# Side-chain changes in a minibinder for rice DWARF 53

The target was the Clp R domain of Protein DWARF 53 from Oryza sativa subsp. japonica.

Target sequence: ARQCLSPAAVPALDAAVASSRRRAHAQTTSLHLISSLLAPPAPPLLRDALARARSAAYSPRVQLKALDLCFAVSLDRLPSVSASSSSSGAADEPPVSNSLMAAIKRSQANQRRNPDTFHFYHQAATAQTPAAVKVELSHLVLAILDDPVVSRVFAEAGFRSGDIKLAILRPAPP

Starting minibinder sequence: DRDPRQMIKLVARLIRRDGDPPEKVIKNLVKFFPTAEDIIELLRAAIEELEDAEKHDDEEDTEIYKEVIELLKEYLAELENQ

In silico complex, binder last:
């Protein structure tokens, strides 16, 4: 999975894997990845988008804390590995879930179909690179927002996934 | 202001609707509200919500808010013993 990701997106996956491992979860999921983006040191892409999209349920001062709580509770429900399982020590990473892998694949497909959206990065990245396109963090987040498990957690905190996606695609005015 | 009450209502909804253990919900909540002042404001809000639940004879929410208050008091006591 890491080889499909741009250098800016790899740390997000690494943080998600670390979160899943700390929680002793069976897999690294879209919930782990998106929740890791809500706080520093992660890039502010998602936090800035949420400020523009605004919660229908919570004030701007508390909306991220409400969302963080909703994600934390949802993460607590995820399946764990037992201490006696076949998992071994530090060499084992919780595998990427099917849903997160599907989001990565959707992001790759969307980047290929939308060259104007990709144009800025394509010019810099492809001068010496074979035909492979690396998944950018913004496209990965857009694809994860289509995951119904993720969008339901956002909805608990009063956010519409469509509004978040629009905010990502239309960054803050100068 | 209504921000602490909004958070206490969210906590109660997570416990009531989704069946999340109150201890785990509060453990997560205090990560985002770590100071003693934050906890005192959440306690005031929870007491207000308890009073409203009792006034309306909402037995389920009354029990939930009582447990939330006890857990927040325990956490505040832990902070003060550091």
């Amino acid at each position: 999975a890491r080889q499909c990701l741009s250098p800016a997106a790899v740390p997000a996956l690494d943080a998600a894997v670390a979160s899943s491992r700390r929680r002793a979860h069976a897999q690294t999921t879209s919930l782990h990845l998106i929740s890791s983006l809500l706080a520093p040191p992660a890039p502010p892409l998602l936090r800035d988008a949420l400020a523009r999209a605004r919660s229908a349920a919570y004030s701007p001062r508390v909306q991220l804390k409400a969302l963080d709580l909703c994600f934390a509770v949802s993460l607590d429900r995820l399946p764990s590995v037992s201490a006696s399982s076949s998992s071994s020590g530090a060499a084992d990473e919780p595998p990427v879930s099917n849903s997160l892998m599907a989001a990565i694949k959707r992001s790759q497909a969307n980047q290929r179909r939308n060259p104007d959206t990709f144009h800025f990065y394509h010019q810099a990245a492809t001068a010496q690179t074979p035909a492979a396109v690396k998944v950018e963090l913004s496209h990965l987040v857009l694809a994860i927002l289509d995951d119904p498990v993720v969008s339901r957690v956002f909805a608990e905190a009063g956010f519409r996934s469509g509004d978040i996606k629009l905010a990502i695609l239309r960054p803050a005015p100068p | 202001d209504r921000d602490p009450r909004q958070m206490i209502k969210l906590v109660a909804r997570l416990i009531r609707r989704d069946g999340d253990p109150p201890e785990k919900v509060i453990k997560n909540l205090v990560k985002f509200f770590p100071t003693a002042e934050d906890i005192i404001e959440l306690l005031r809000a929870a007491i207000e919500e308890l009073e409203d639940a009792e006034k309306h004879d909402d037995e389920e929410d009354t029990e939930i808010y009582k447990e939330v208050i006890e857990l927040l008091k325990e956490y505040l006591a832990e902070l003060e013993n550091q």

All structures here were computed, so every effect on binding is a prediction, not a measurement.

## Helix 1 and the loop beyond it

The first candidate, L10V+R17H+D20N+L29W, ranked far worse than the starting sequence. The binder's Leu10 had nestled among the target's Tyr58, Ala66, Leu69 and Cys70, whereas the shorter valine reached only Ala66. The changes at 17 and 20 also removed salt bridges to the target's Glu156 and Arg77. Both poorer packing and lost charge pairing probably contributed.

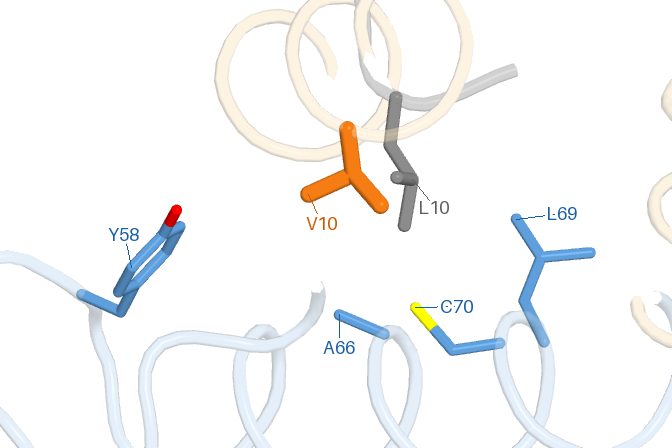
L10V beside target Tyr58, Ala66, Leu69 and Cys70, with the old side chain gray, the new one orange and target residues blue. These views use one predicted model apiece and draw its polar contacts as dashes; only those that persist from model to model count as bonds in the text.

With D3I+Q6L, predicted binding was greatly reduced. The binder's Ile3 still touched target Val62 but could not replace aspartate's hydrogen bond to Ser59 or its salt bridge to Arg61. Leucine at 6 added contact with Val62, apparently too little to compensate.

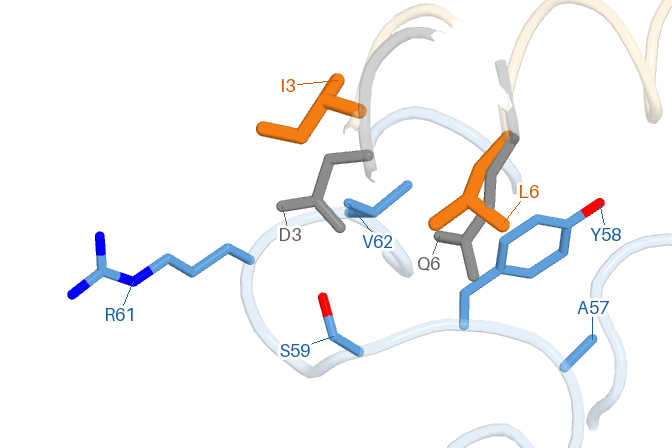
D3I+Q6L near target Tyr58, Ser59, Arg61 and Val62.

Q6L+L10Y+D18Y+D20Y came out far behind in the prediction. The binder's Tyr10 kept target Ala66 but left leucine's other partners and reached Ala157. The tyrosines at 18 and 20 found new contacts, yet neither had the charge to preserve a salt bridge with target Arg77.

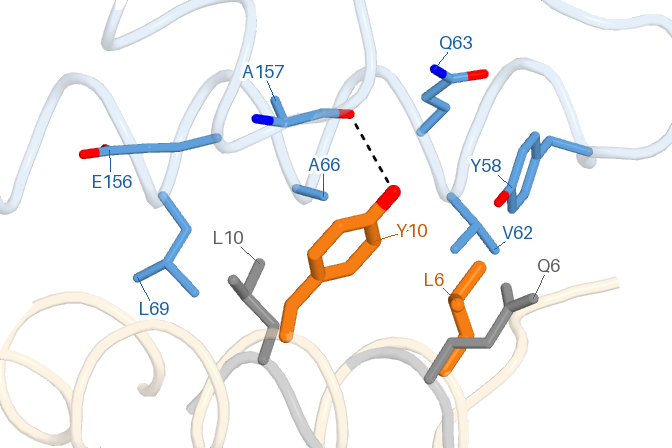
Q6L+L10Y among target Tyr58, Val62, Ala66, Leu69 and Ala157.

## Around the target's Lys65 and Ala66

I15V+K31R+D38E+I40R ranked better and became the parent sequence for subsequent changes. The binder's Asp38 had lacked a stable partner, while glutamate, one carbon longer, formed a salt bridge with target Lys65. That extra reach is a plausible explanation, although the other changes, which made no lasting target contact, may also have helped.

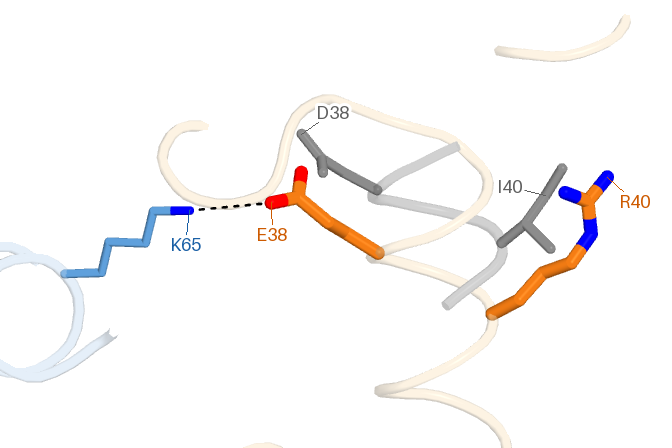
D38E+I40R with target Lys65.

Predicted binding fell sharply with Q6Y+M7W+K24R+F32D. The binder's Phe32 had lain across target Lys65, Asp68 and Leu69, but aspartate only grazed Lys65. Arginine at 24 also brought positive charge near target Arg77. The new rings at 6 and 7 touched more of the target without rescuing the combination.

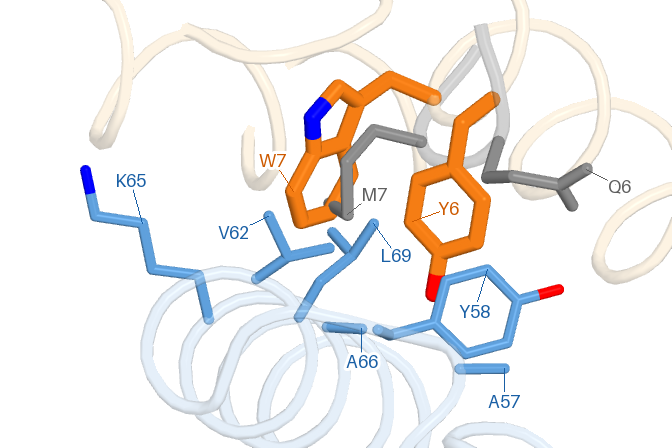
Q6Y+M7W against target Tyr58, Val62, Lys65, Ala66 and Leu69.

M7W+L10I also ranked far worse. The binder's Met7 and Leu10 had shared the surface around target Tyr58 and Ala66. This candidate could not be placed reliably on the target, so there were no trustworthy new contacts to explain the drop.

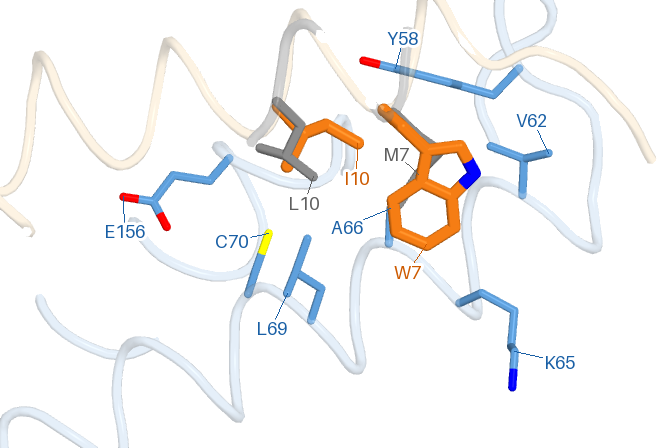
M7W+L10I with target Tyr58, Ala66, Leu69 and Cys70.

## Helix 2 and neighboring contacts

D3V+D18W+F32K+E38T left predicted binding about unchanged, and the parent sequence stayed. Binder positions 18 and 38 lost their salt bridges to target Arg77 and Lys65. In exchange, tryptophan spread over the target's Cys70, Val73, Arg77, Val153 and Glu156, and lysine at 32 paired with target Asp68. Gains and losses may have canceled.

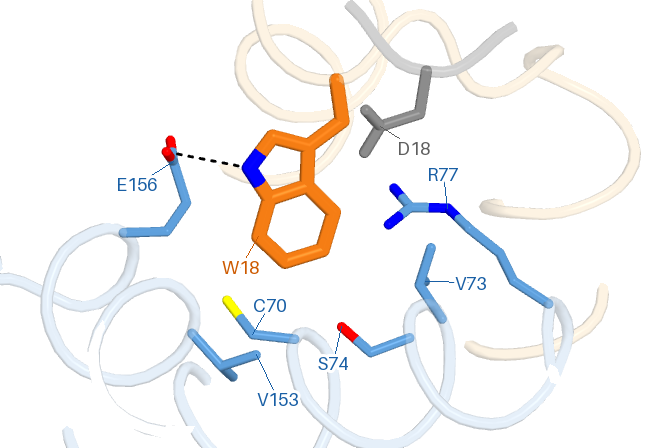
D18W among target Cys70, Val73, Arg77, Val153 and Glu156.

Q6F+N28F ranked about level with the parent sequence and was not kept. The binder's Phe28 traded asparagine's hydrogen bond to target Asp76 for packing against Val73 and Asp76. The ring at 6 added contact with target Val62 and Ala66, but the extra hydrophobic surface brought no clear predicted benefit.

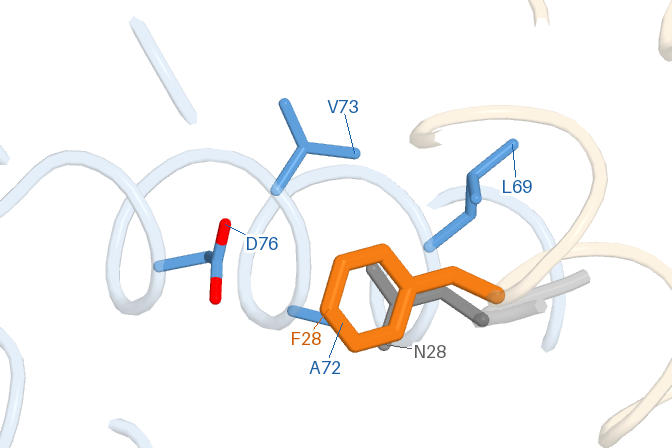
N28F beside target Leu69, Ala72, Val73 and Asp76.

For D3I+V11M+F32Q+F33S, predicted binding was much reduced. The binder's Gln32 hydrogen-bonded to target Asp68 and the Lys65 backbone but no longer covered Leu69. Serine at 33 lost contact with target Lys65, and isoleucine at 3 lost the bond to Ser59. Removing both neighboring rings may have cost too much packing.

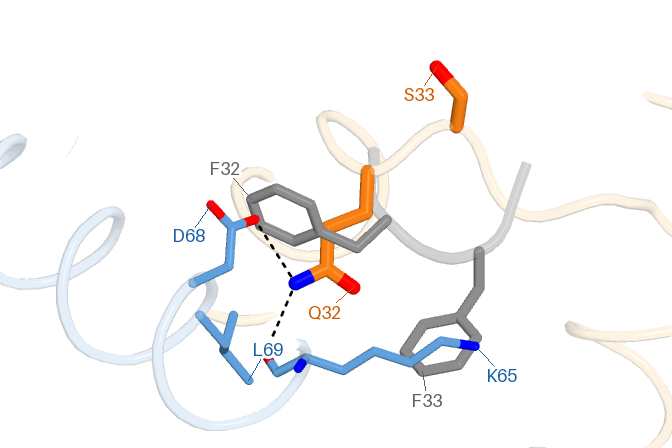
F32Q+F33S near target Lys65, Asp68 and Leu69, with the parent binder overlaid on the new pose.

D3Q+R17K+N28Y+F32Q came out roughly even in the prediction and was set aside. The binder's Lys17 only brushed target Glu156, while tyrosine at 28 both packed against and hydrogen-bonded to target Asp76. Glutamine at 32 was therefore tolerable in this setting, where the binder retained Phe33.

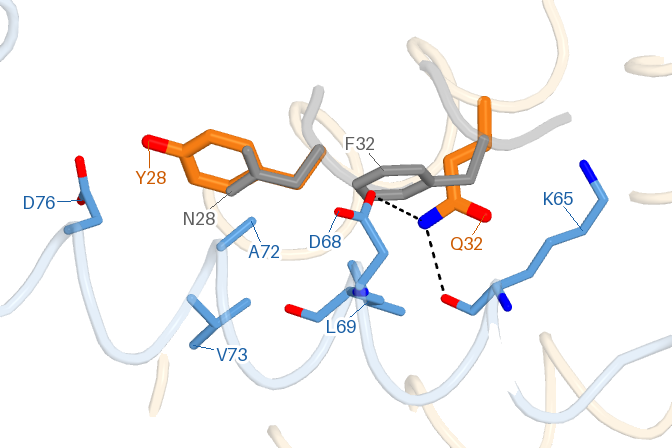
N28Y+F32Q along target Lys65, Asp68, Ala72 and Asp76.

## From the target's Ala57 to Glu156

Q6K+E60K improved predicted binding and became the parent sequence. Like glutamine, the binder's Lys6 rested against target Tyr58, but it added a hydrogen bond to the backbone of Ala57. Lysine's long carbon chain and polar tip suit that double role. Binder position 60 had no lasting target contact before or after, though its charge reversal could have contributed.

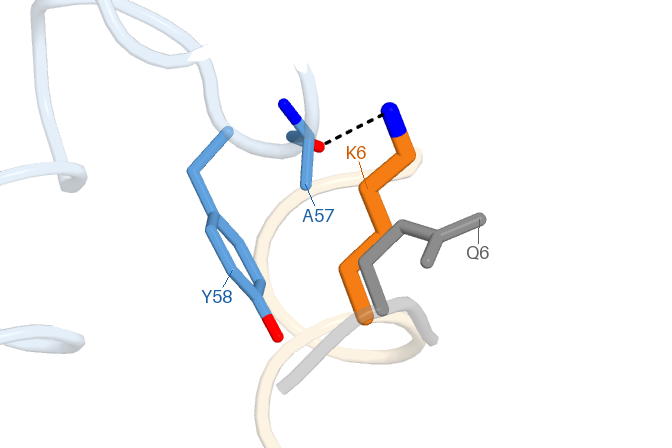
Q6K beside target Ala57 and Tyr58.

L10Y+N28Y+F32K+F33Y fell far behind in the prediction. The replaced residues had all touched the target, and the new complex was too uncertain to interpret. N28Y and F32K had each appeared in neutral candidates, which casts suspicion on L10Y without clearing F33Y or the combination.

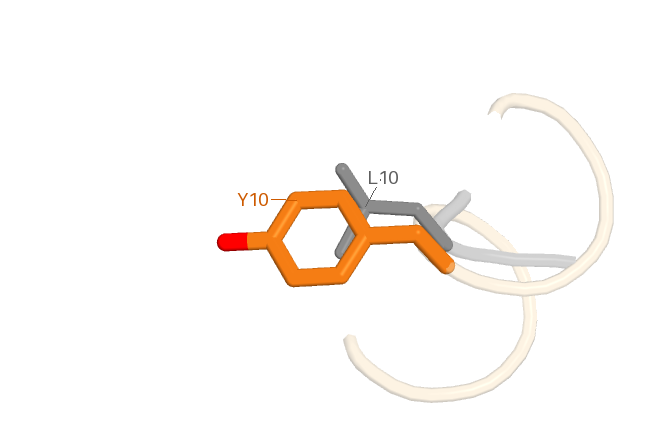
L10Y, with the parent binder overlaid on the new pose and no target residue drawn.

D3Y+R17K+D20Y+F33S ranked far worse as well. In the parent sequence, Asp3, Arg17 and Asp20 had formed salt bridges with target Arg61, Glu156 and Arg77, respectively. No dependable binding arrangement emerged for the candidate, leaving the cause unresolved.

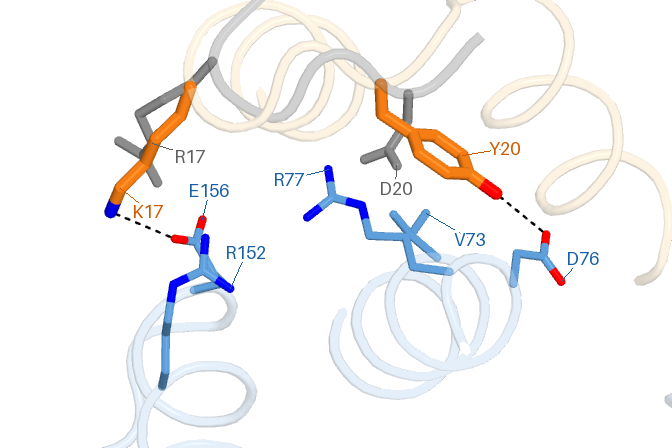
R17K+D20Y with target Val73, Asp76, Arg77, Arg152 and Glu156.

L10F+R13Y reduced predicted binding. The binder's Phe10 kept target Leu69 and Cys70 but exchanged Tyr58 and Ala66 for Glu156. Tyrosine at 13 hardly met target Glu156, which arginine had held through a salt bridge and a backbone hydrogen bond. Either the altered fit or the missing charge could have been responsible.

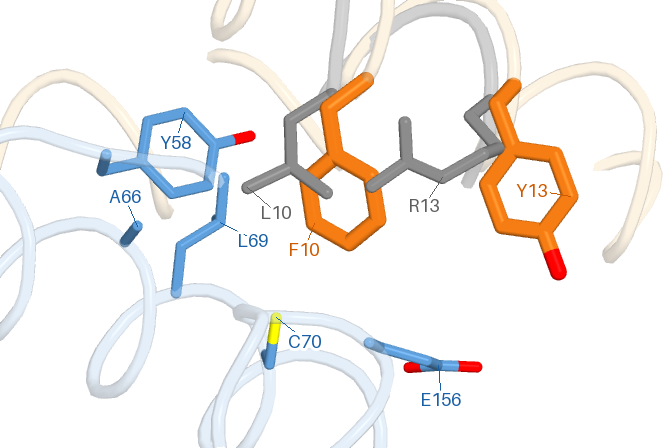
L10F+R13Y among target Tyr58, Ala66, Leu69, Cys70 and Glu156.

With K6Q+L29F, predicted binding was essentially unchanged, so the parent sequence remained. The binder's Gln6 kept the hydrogen bond to target Ala57 in this model, showing that the bond did not require lysine. Phenylalanine at 29 touched target Leu69, as leucine had.

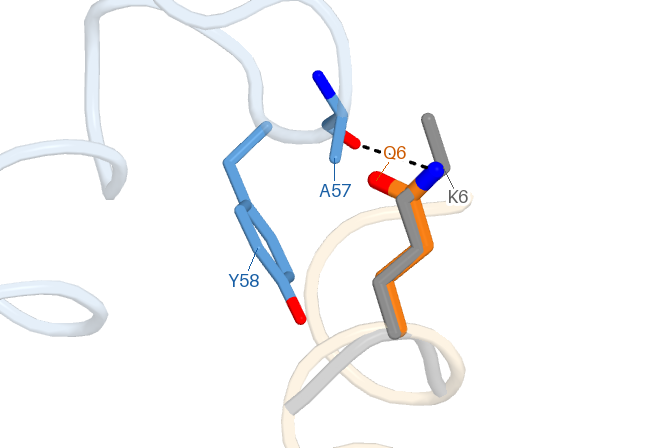
K6Q next to target Ala57 and Tyr58.

K6Q+R17G ranked worse. Glycine removed the binder's salt bridge from position 17 to target Glu156, and this time glutamine missed target Ala57. Since K6Q had just been tolerated, R17G was the likelier cause, perhaps also because glycine tends to loosen helices.

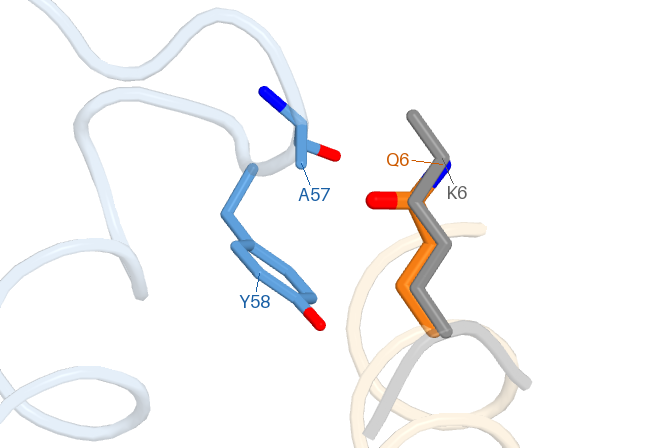
K6Q with target Ala57 and Tyr58.

## Beside the target's Asp68

P21R+F32L came out slightly ahead in the prediction and was kept. The binder's Leu32 preserved phenylalanine's contacts with target Lys65, Asp68 and Leu69, while position 21 still had no stable partner. Elsewhere, binder Arg31 gained a salt bridge to target Asp68, and binder Asp20 lost its bridge to target Arg77. The smaller leucine may have let helix 2 settle differently, but neither change was tested alone.

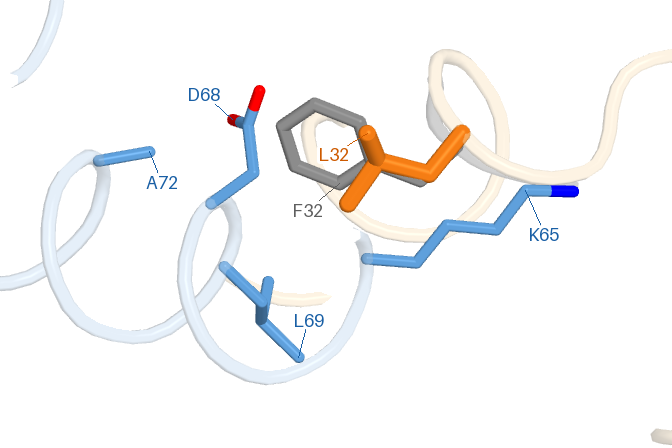
F32L against target Lys65, Asp68, Leu69 and Ala72.

## The interface as a whole

The best design combined Q6K+I15V+P21R+K31R+F32L+D38E+I40R+E60K. It ranked far better than the start, and its interface was predicted with confidence.

Final sequence: DRDPRKMIKLVARLVRRDGDRPEKVIKNLVRLFPTAEEIRELLRAAIEELEDAEKHDDEKDTEIYKEVIELLKEYLAELENQ

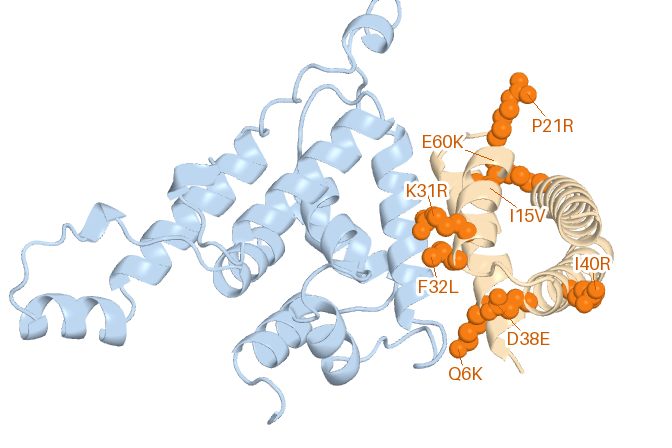
The final complex, with the target pale blue, the binder pale orange and side chains that differ from the start as orange spheres.

The predictions favored a hydrophobic center with leucine at binder position 10, fitted against target Tyr58, Ala66, Leu69 and Cys70 and flanked by the binder's Met7 and Leu14. Leucine or phenylalanine at 32, together with Phe33, covered the area around target Lys65, although lysine and glutamine at 32 were tolerated in some combinations.

Around that center, the predictions favored complementary charges: acidic binder residues at 3, 18 and 38 facing target Arg61, Arg77 and Lys65, arginines at 13 and 17 facing Glu156, and arginine at 31 facing Asp68. Lysine at 6 suited the target's Ala57 and Tyr58, while position 28 accepted asparagine or a ring.

The models argued against replacing the binder's Leu10 or Phe33, since every candidate that did so fell behind, though always alongside other changes. They also gave little reason to trade polar contacts for hydrophobic or aromatic bulk, which at best left predicted binding unchanged.